Target: H-type lectin domain-containing protein, from Bacteria

Target sequence: MVSLGGVWGNHAGGWVELVSRIETGSKSIMFGGSNVYAYTISFGREFTSPPVVVASMGTAAGGTTQIDVKAYNITTKDFGLAFITNDGSKPNGVPAIANWIAVG

Starting binder sequence: SLSREEVLALVRRIEAGDLVKITEEQADILVEIAKERGGEVDEEAWQRMASSSGKITPYLAYNADTGEVAVWLLDEKTGTFSKPVKFKLN

The two are predicted to dock like this:
Amino acid sequence: MVSLGGVWGNHAGGWVELVSRIETGSKSIMFGGSNVYAYTISFGREFTSPPVVVASMGTAAGGTTQIDVKAYNITTKDFGLAFITNDGSKPNGVPAIANWIAVG
Amino acid sequence: SLSREEVLALVRRIEAGDLVKITEEQADILVEIAKERGGEVDEEAWQRMASSSGKITPYLAYNADTGEVAVWLLDEKTGTFSKPVKFKLN
């Protein structure tokens, strides 16, 4: 997890008032015969307000085209991260990694 | 130095669905155990990837129901998982 935050200098014009803190991370899982795997991901530091979270598949053995990743229930402290097959398949013995970025 | 006992204890703590990032030393120990136990090991392919110039990160999974341990290498630059090394723990 990488966190960047704080004030970026003189802030008279607005873009720095978006004094965005960036956290990044990844989640590695092993599909074991289910089409859905969901997790709670905690931020290293609580955001002042719920951040924008974008999550995406990084990689998987056998490819990623059937696997969606979703961020949901985003709070100041954590968010839900789900790996979901988009074709109803239930991969078994398949490692998969998703990456996420939170900007607050 | 890292002992086999410590590495096997790590394996036993892994839960279904978990894929755990491990160190290269831990992975090397698991590969040697796999070879000793007659597991699935393509050593030439493993060594080629392990010695590549990219950033290589090992991952470990364990299925307590079958007793199967699996170790992958991930090439972080290409996003490619190796052929896994596999063996039975029990």
């Amino acid at each position: 997890m990488v966190s960047l935050g704080g004030v970026w200098g003189n802030h008279a014009g607005g873009w720095v008032e978006l004094v965005s803190r960036i956290e990044t991370g990844s989640k590695s899982i092993m599909f074991g015969g289910s089409n859905v795997y969901a997790y709670t991901i905690s931020f290293g530091r609580e955001f002042t307000s719920p951040p924008v979270v974008v999550a995406s598949m990084g990689t998987a053995a056998g490819g990623t085209t059937q696997i969606d990743v979703k961020a949901y229930n985003i709070t100041t402290k954590d968010f839900g991260l789900a790996f979901i097959t988009n074709d109803g398949s239930k991969p078994n013995g398949v490692p998969a990694i998703a990456n996420w970025i939170a900007v607050g | 130095s890292l002992s086999r006992e410590e590495v096997l204890a790590l394996v036993r703590r892994i839960e279904a669905g978990d894929l755990v990032k491990i160190t290269e030393e831990q992975a090397d120990i698991l590969v040697e155990i796999a070879k000793e136990r007659g597991g699935e090991v393509d050593e030439e392919a493993w060594q080629r990837m392990a010695s590549s110039s990219g950033k290589i990160t090992p991952y470990l999974a364990y299925n307590a129901d079958t007793g199967e341990v699996a170790v992958w290498l991930l090439d972080e630059k290409t996003g490619t998982f190796s052929k896994p090394v596999k063996f039975k723990l029990n």

All structures and effects described here were computed from modelled interfaces; none was measured by experiment.

## Mutant 1: L74I and F81Y

It seems that L74I and F81Y, when placed together in the starting design, the first lead, are unfavorable to predicted binding. Both residues lie on binder strands. L74 makes only slight contact with the target's T59 and I97, while F81 packs against T59, A60, A61, P95 and I97. Neither new side chain settles into a reliable modelled position. Tyrosine adds a polar hydroxyl to a ring resting on a largely nonpolar patch, which may contribute, but the pair can't be separated. The starting design remains the current lead.

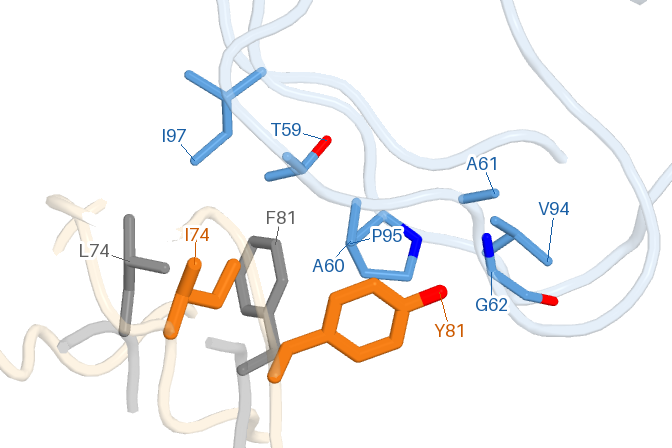
L74I and F81Y near the target's T59, A60, P95 and I97, with old side chains in gray, new ones in orange and target residues in blue. In every panel, a dashed line is a polar contact in that particular model; a bond that most other predictions lack is treated as absent in the text.

## Mutant 2: A70F

The A70F variant's predicted affinity probably rises far above the current lead's. A70, on a binder strand, has no steady contact with the target; F70 packs on the target's M30 and G93. Elsewhere in the model, the binder's N63 gains hydrogen bonds to the backbone of G32 and to N92, and E68 gains one to N92. Some contacts fade in exchange: L19's backbone hydrogen bond to S28, Y59's packing on S28 and G79's backbone hydrogen bond to T59. The likely reason for the gain is that a large aromatic side chain buries nonpolar surface that alanine is too small to reach. A70F is carried forward as the current lead.

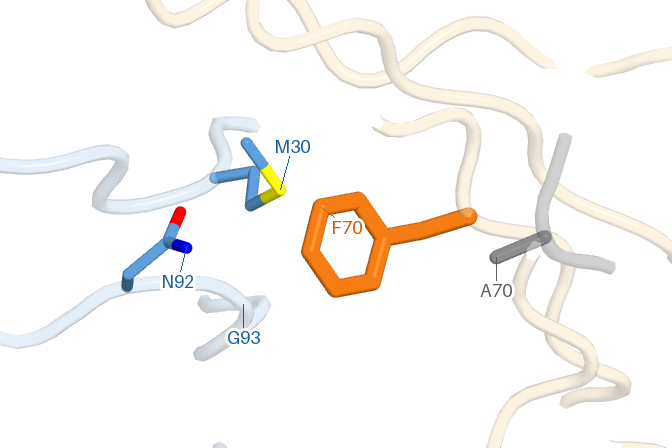
A70F beside the target's M30, N92 and G93.

## Mutant 3: A61G

A61G within the binding region of the binder is predicted to have a neutral influence on binding to the target. A61, on a strand, packs its small methyl group on the target's M30. Glycine has no side chain and touches M30 only lightly, while the binder's F81 picks up contact with the target's own A61. Because alanine's methyl is so small, losing it probably costs little. The current lead stays as it was.

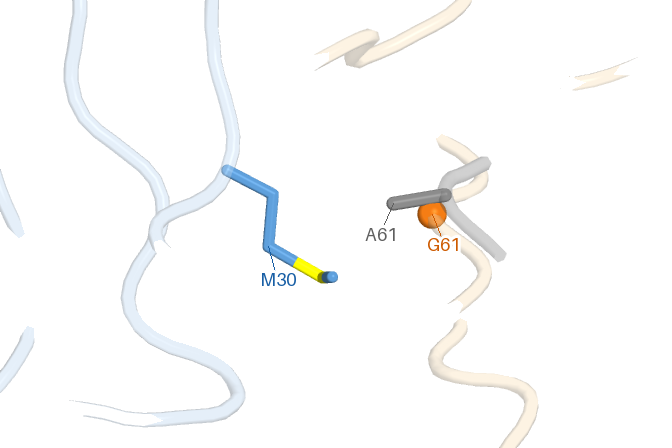
A61G beside the target's M30.

## Mutant 4: F70P

Swapping in F70P is predicted to leave the binder a much weaker binder of the target. F70 packs on the target's M30 and G93; P70 keeps M30 but loses G93. The binder's W72 also loses its packing on M30, and the hydrogen bonds from N63 to the backbone of G32 and from E68 to N92 disappear. New contacts from L19, Y59 and D65 don't make up for this. Proline is smaller, is not aromatic and fits poorly into strands, so the damage may well extend beyond its own position. F70 is retained in the current lead.

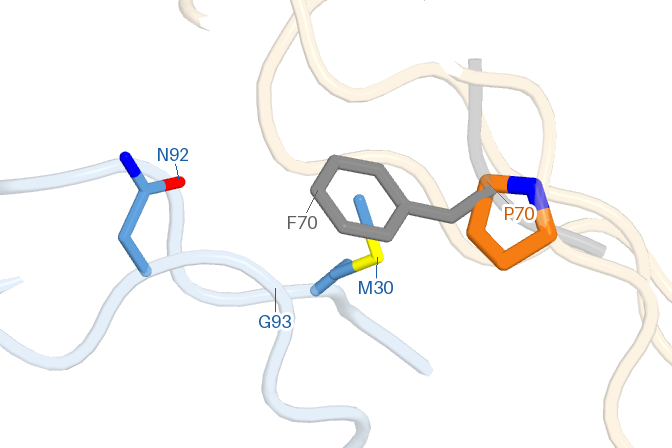
F70P beside the target's M30, N92 and G93.

## Mutant 5: L19Q

It seems that L19Q, when placed in the current lead, is strongly unfavorable to predicted binding. L19 sits in a binder loop, where its side chain packs on the target's S28, I29 and P95 and its backbone hydrogen-bonds with that of S28. Q19 finds no dependable modelled position. Glutamine's polar end is probably costly to bury where leucine rests against I29 and P95. The current lead keeps L19.

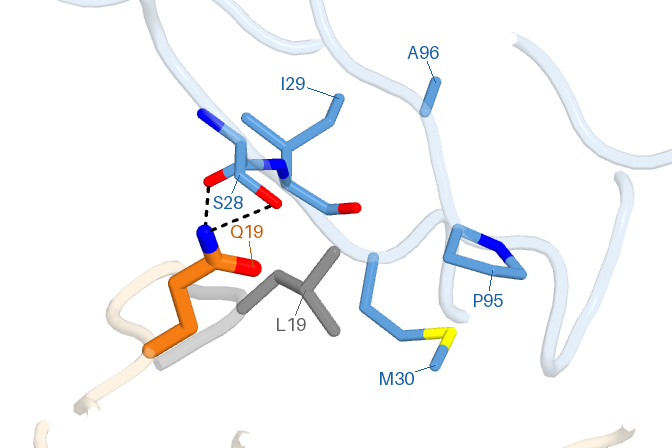
L19Q near the target's S28, I29, M30 and P95.

## Mutant 6: W72L

The W72L variant's predicted affinity probably sinks far below the current lead's. W72, on a strand, packs on the target's M30, G93 and P95. L72 still reaches M30 and P95 but not G93, and the binder's N63 gains packing on G32. Leucine is nonpolar too, so the likelier loss is the broad, flat aromatic surface. The current lead keeps W72.

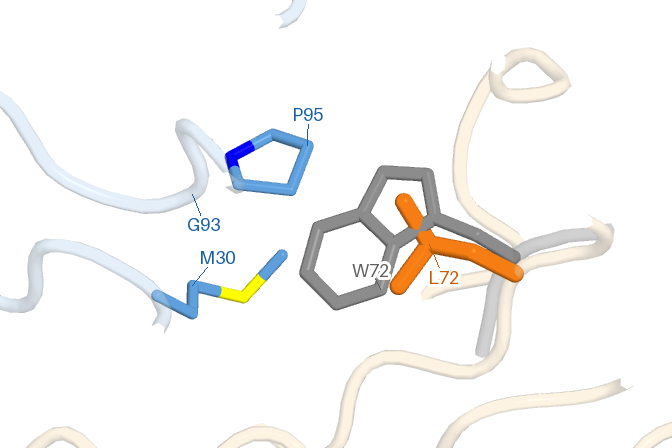
W72L beside the target's M30, G93 and P95.

## Mutant 7: D18Y

D18Y within the binding region of the binder is predicted to disfavor binding to the target. D18 is a loop residue in light contact with the target's S28, M30 and Y39. Y18 packs more firmly on Y39, so the listed contacts alone do not explain the decline. An added aromatic contact is evidently no guarantee of a better prediction. The current lead is unchanged.

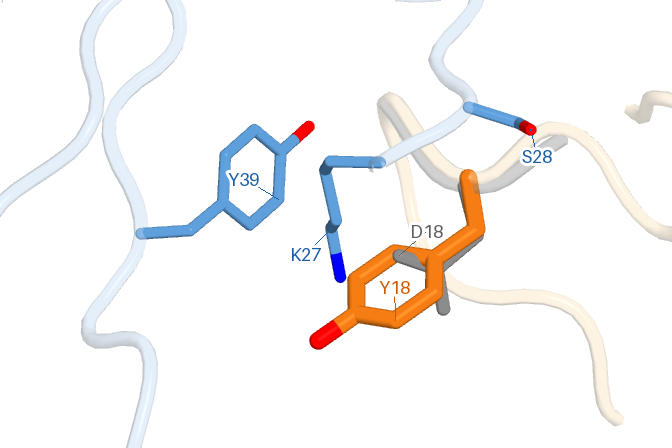
D18Y near the target's K27, S28 and Y39.

## Mutant 8: L19I and N63S

Swapping in L19I and N63S together is predicted to leave the binder a much weaker binder of the target. L19 packs on the target's S28, I29 and P95 from its loop; N63, on a strand, hydrogen-bonds through its side chain to the backbone of G32 and to N92. Neither replacement has a reliable modelled position. Serine is shorter than asparagine and may not span the same distance, but this mutant doesn't show how the loss divides between the two mutations. The current lead keeps both original residues.

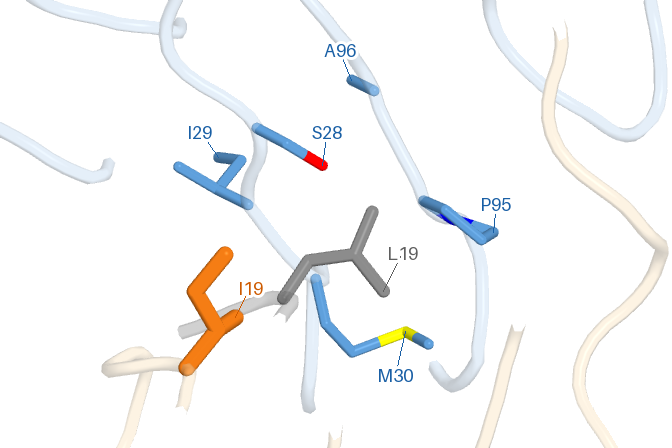
L19I near the target's S28, I29, M30 and P95.

## Mutant 9: N63G

It seems that N63G, when placed in the current lead, is unfavorable to predicted binding. N63's side chain hydrogen-bonds to the backbone of the target's G32 and to N92. G63 has no side chain to do either and only grazes M30. The binder's E68 also loses its hydrogen bond to N92 and W72 its packing on G93, while L74 gains contact with T59. The missing polar side chain is the simplest explanation. N63 stays in the current lead.

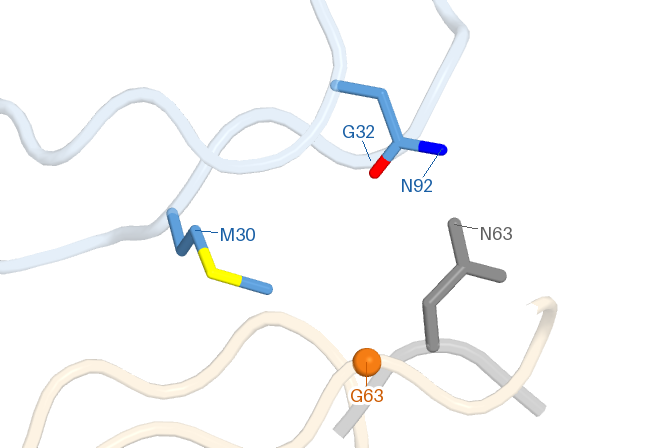
N63G beside the target's M30, G32 and N92.

## Mutant 10: F70M and F81I

The predicted affinity of the variant carrying F70M and F81I probably sinks far below the current lead's. Both positions are on strands: F70 packs on the target's M30 and G93, and F81 on T59, P95 and I97. The model places neither new side chain dependably. Both mutations replace an aromatic ring with a flexible or branched nonpolar chain, which suggests that greasiness alone is not enough, though the two effects remain entangled. The current lead keeps both phenylalanines.

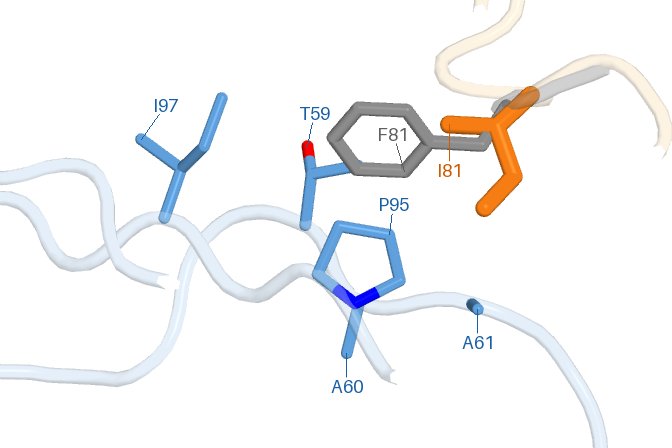
F81I, laid onto the earlier design's pose, near the target's T59, A60, P95 and I97.

## Mutant 11: L19I

L19I within the binding region of the binder is predicted to strongly disfavor binding to the target. Here the mutation stands alone. L19 packs on the target's S28, I29 and P95, whereas I19 has no reliable modelled position. Isoleucine is as nonpolar as leucine and the same size, so the difference probably lies in shape, with its branch closer to the backbone. The current lead keeps L19.

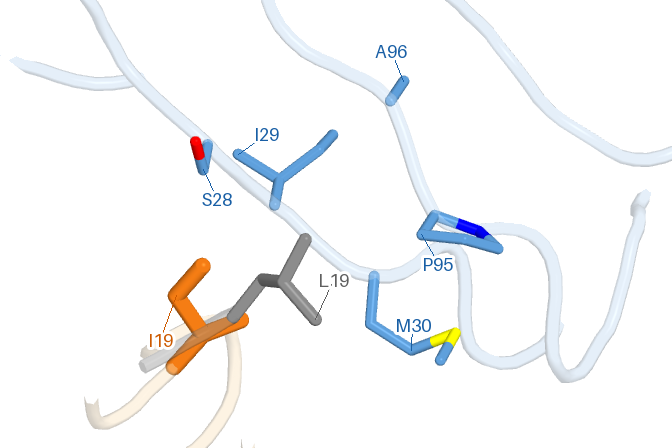
L19I on its own near the target's S28, I29, M30 and P95.

## Mutant 12: G79S

Swapping in G79S is predicted to leave the binder an equally good binder of the target. G79, on a strand, lies at the margin of the interface and touches the target's T59 only lightly; S79 does the same. Serine is small, and its hydroxyl adds no listed contact, so little changes. The current lead is not replaced.

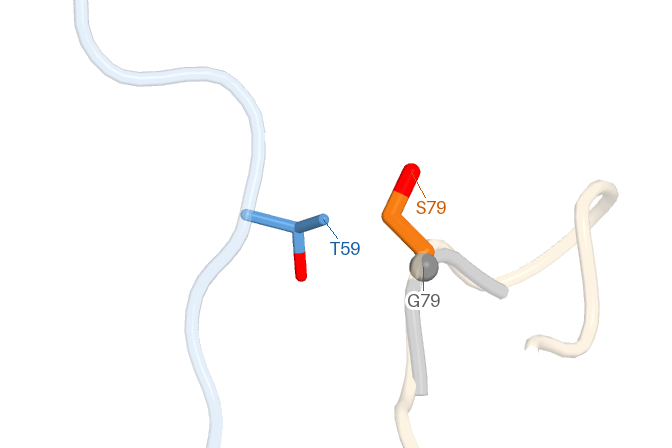
G79S beside the target's T59.

## Mutant 13: G17S and A61R

It seems that G17S and A61R, when placed together in the current lead, are strongly unfavorable to predicted binding. G17, in a loop, makes backbone hydrogen bonds to the target's M30 and Y39, while A61 packs on M30 from a strand. Neither replacement is modelled reliably. Arginine brings bulk and charge to a spot where alanine meets a nonpolar methionine, a plausible source of trouble, but G17S may share the blame. The current lead keeps G17 and A61.

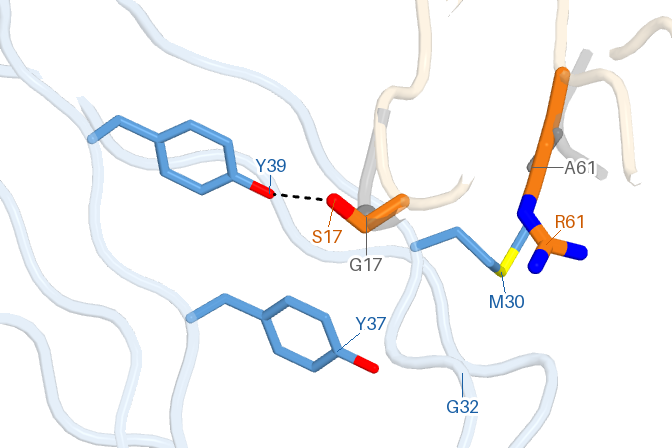
G17S and A61R near the target's M30, G32, Y37 and Y39.

## Mutant 14: A16L and A61G

The predicted affinity of the variant carrying A16L and A61G probably rises above the current lead's. A16, in a loop, makes slight contact with the target's Y39; L16 packs on G32. G61 touches M30 more lightly than A61 did. Since A61G alone was predicted to be neutral in this same lead, the gain more likely comes from leucine's larger nonpolar surface, though the two may also work together. Both mutations are carried forward in the new current lead.

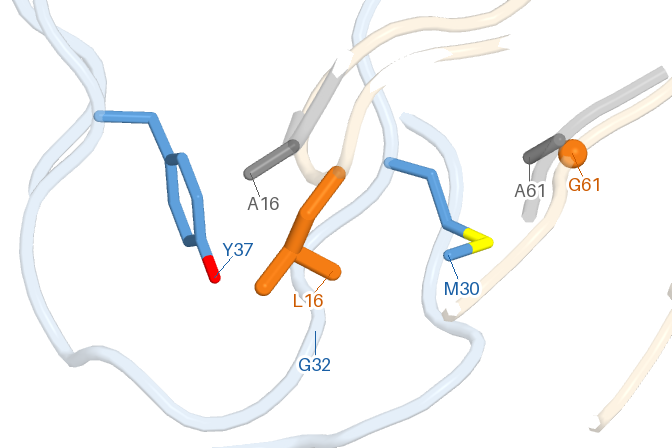
A16L and A61G near the target's M30, G32 and Y37.

## Mutant 15: G17N and F70A

G17N and F70A within the binding region of the binder are together predicted to strongly disfavor binding to the target. N17 keeps the backbone hydrogen bond with the target's M30, adds one from its side chain to M30's backbone and packs on Y37, but the bond to Y39 is gone. A70 loses F70's packing on M30 and G93. L16 also leaves G32, and the hydrogen bonds from N63 to G32 and from E68 to N92 vanish. Loss of the aromatic ring is a likely contributor, though G17N's share is unknown. The current lead stands.

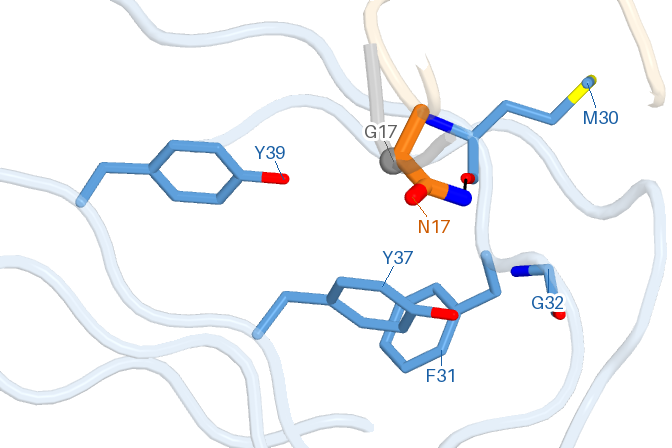
G17N near the target's M30, G32, Y37 and Y39.

## Mutant 16: L16E and E68R

Swapping in L16E and E68R together is predicted to leave the binder a weaker binder of the target. L16 packs on the target's G32, whereas E16 hydrogen-bonds to Y37. On its strand, E68 hydrogen-bonds to N92, but R68 has no steady contact. N63's bond to the backbone of G32 and W72's packing on G93 are also lost. The new polar contact seemingly doesn't repay these losses, whose separate weights are unknown. The current lead keeps L16 and E68.

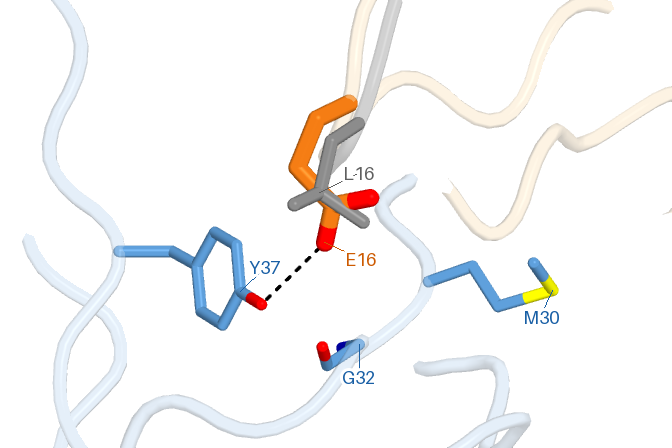
L16E near the target's M30, G32 and Y37.

## Mutant 17: W72F

It seems that W72F, when placed in the current lead, is inconsequential for predicted binding. W72 packs on the target's M30, G93 and P95; F72 keeps M30 and P95 but gives up G93. W72L retained the same two contacts and was predicted to be much weaker, so an aromatic ring appears to matter more here than the contact with G93. The current lead keeps W72.

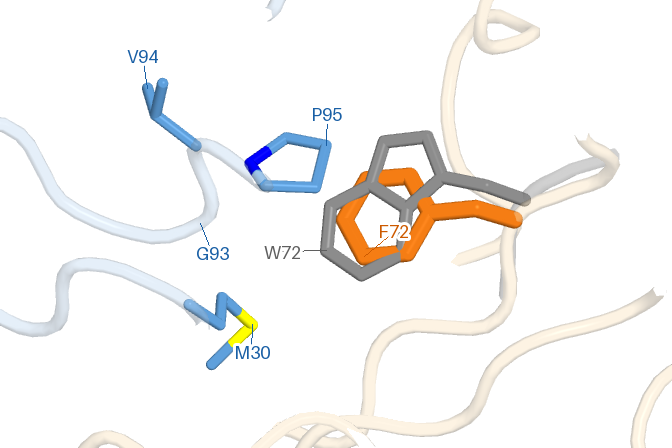
W72F beside the target's M30, G93 and P95.

## Mutant 18: Y59W and F81I

The predicted affinity of the variant carrying Y59W and F81I probably sinks far below the current lead's. Both residues are on strands. W59 packs on the target's S28 and I97, just as Y59 does. I81 holds T59 and P95 and gains A61, but loses I97. The loss of F81's aromatic ring is the more visible change, although Y59W can't be cleared. The current lead remains in place.

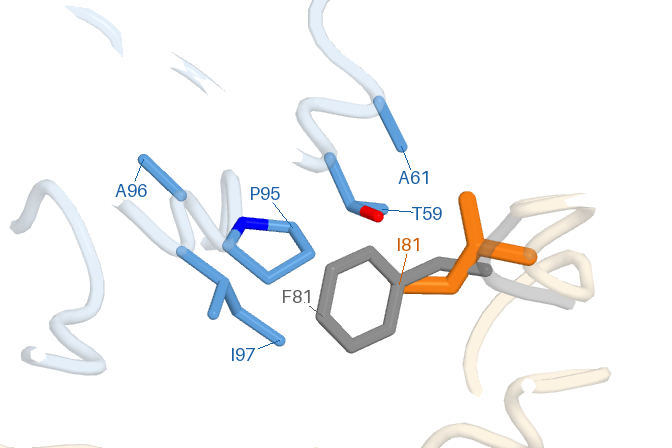
F81I near the target's T59, A61, P95 and I97.

## The final design

The overall best is the lead formed by A70F, followed by A16L with A61G. It is predicted to bind far better than the starting design.

Final binder sequence: SLSREEVLALVRRIELGDLVKITEEQADILVEIAKERGGEVDEEAWQRMASSSGKITPYLGYNADTGEVFVWLLDEKTGTFSKPVKFKLN

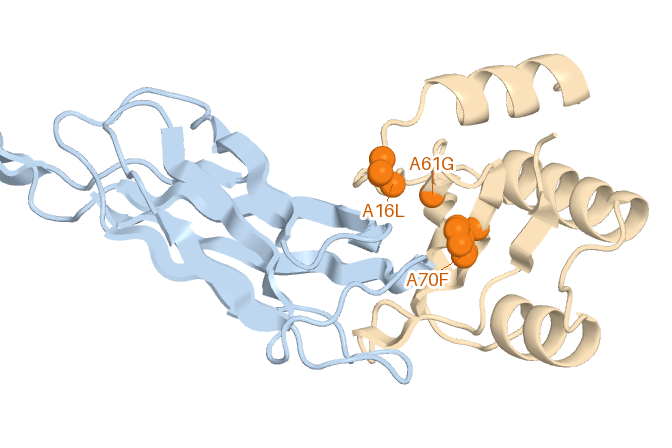
The whole final complex, with the target in pale blue, the binder in pale orange and the side chains that differ from the start as orange spheres.

## What this target wants from a binder

The predictions favor a nonpolar, largely aromatic face set against the target's M30, G93, P95 and I97. Position 70 wants phenylalanine: alanine and proline look inferior, and methionine failed only in company with F81I. Position 72 wants an aromatic ring, with tryptophan and phenylalanine about equal and leucine much weaker. F81 is best left alone, though each of its replacements was tried alongside another mutation.

In the loop, position 19 wants leucine specifically, since both glutamine and isoleucine are predicted to be costly. Leucine also appears to suit position 16, near G32. G17 contributes backbone hydrogen bonds, and both mutants that changed it fared badly, but always with a second mutation present.

Around this face, the predictions favor a few well-placed polar groups. N63 should keep its side chain for G32 and N92; E68 probably helps by bonding to N92, though it was never tested alone. Positions 61 and 79 tolerate small changes, alanine to glycine and glycine to serine. What to avoid is polarity in place of L19, loss of the rings at 70 and 72, and, more tentatively, bulk and charge at 61. Nor should a new contact be trusted by itself: D18Y gained one and was still predicted to bind less well.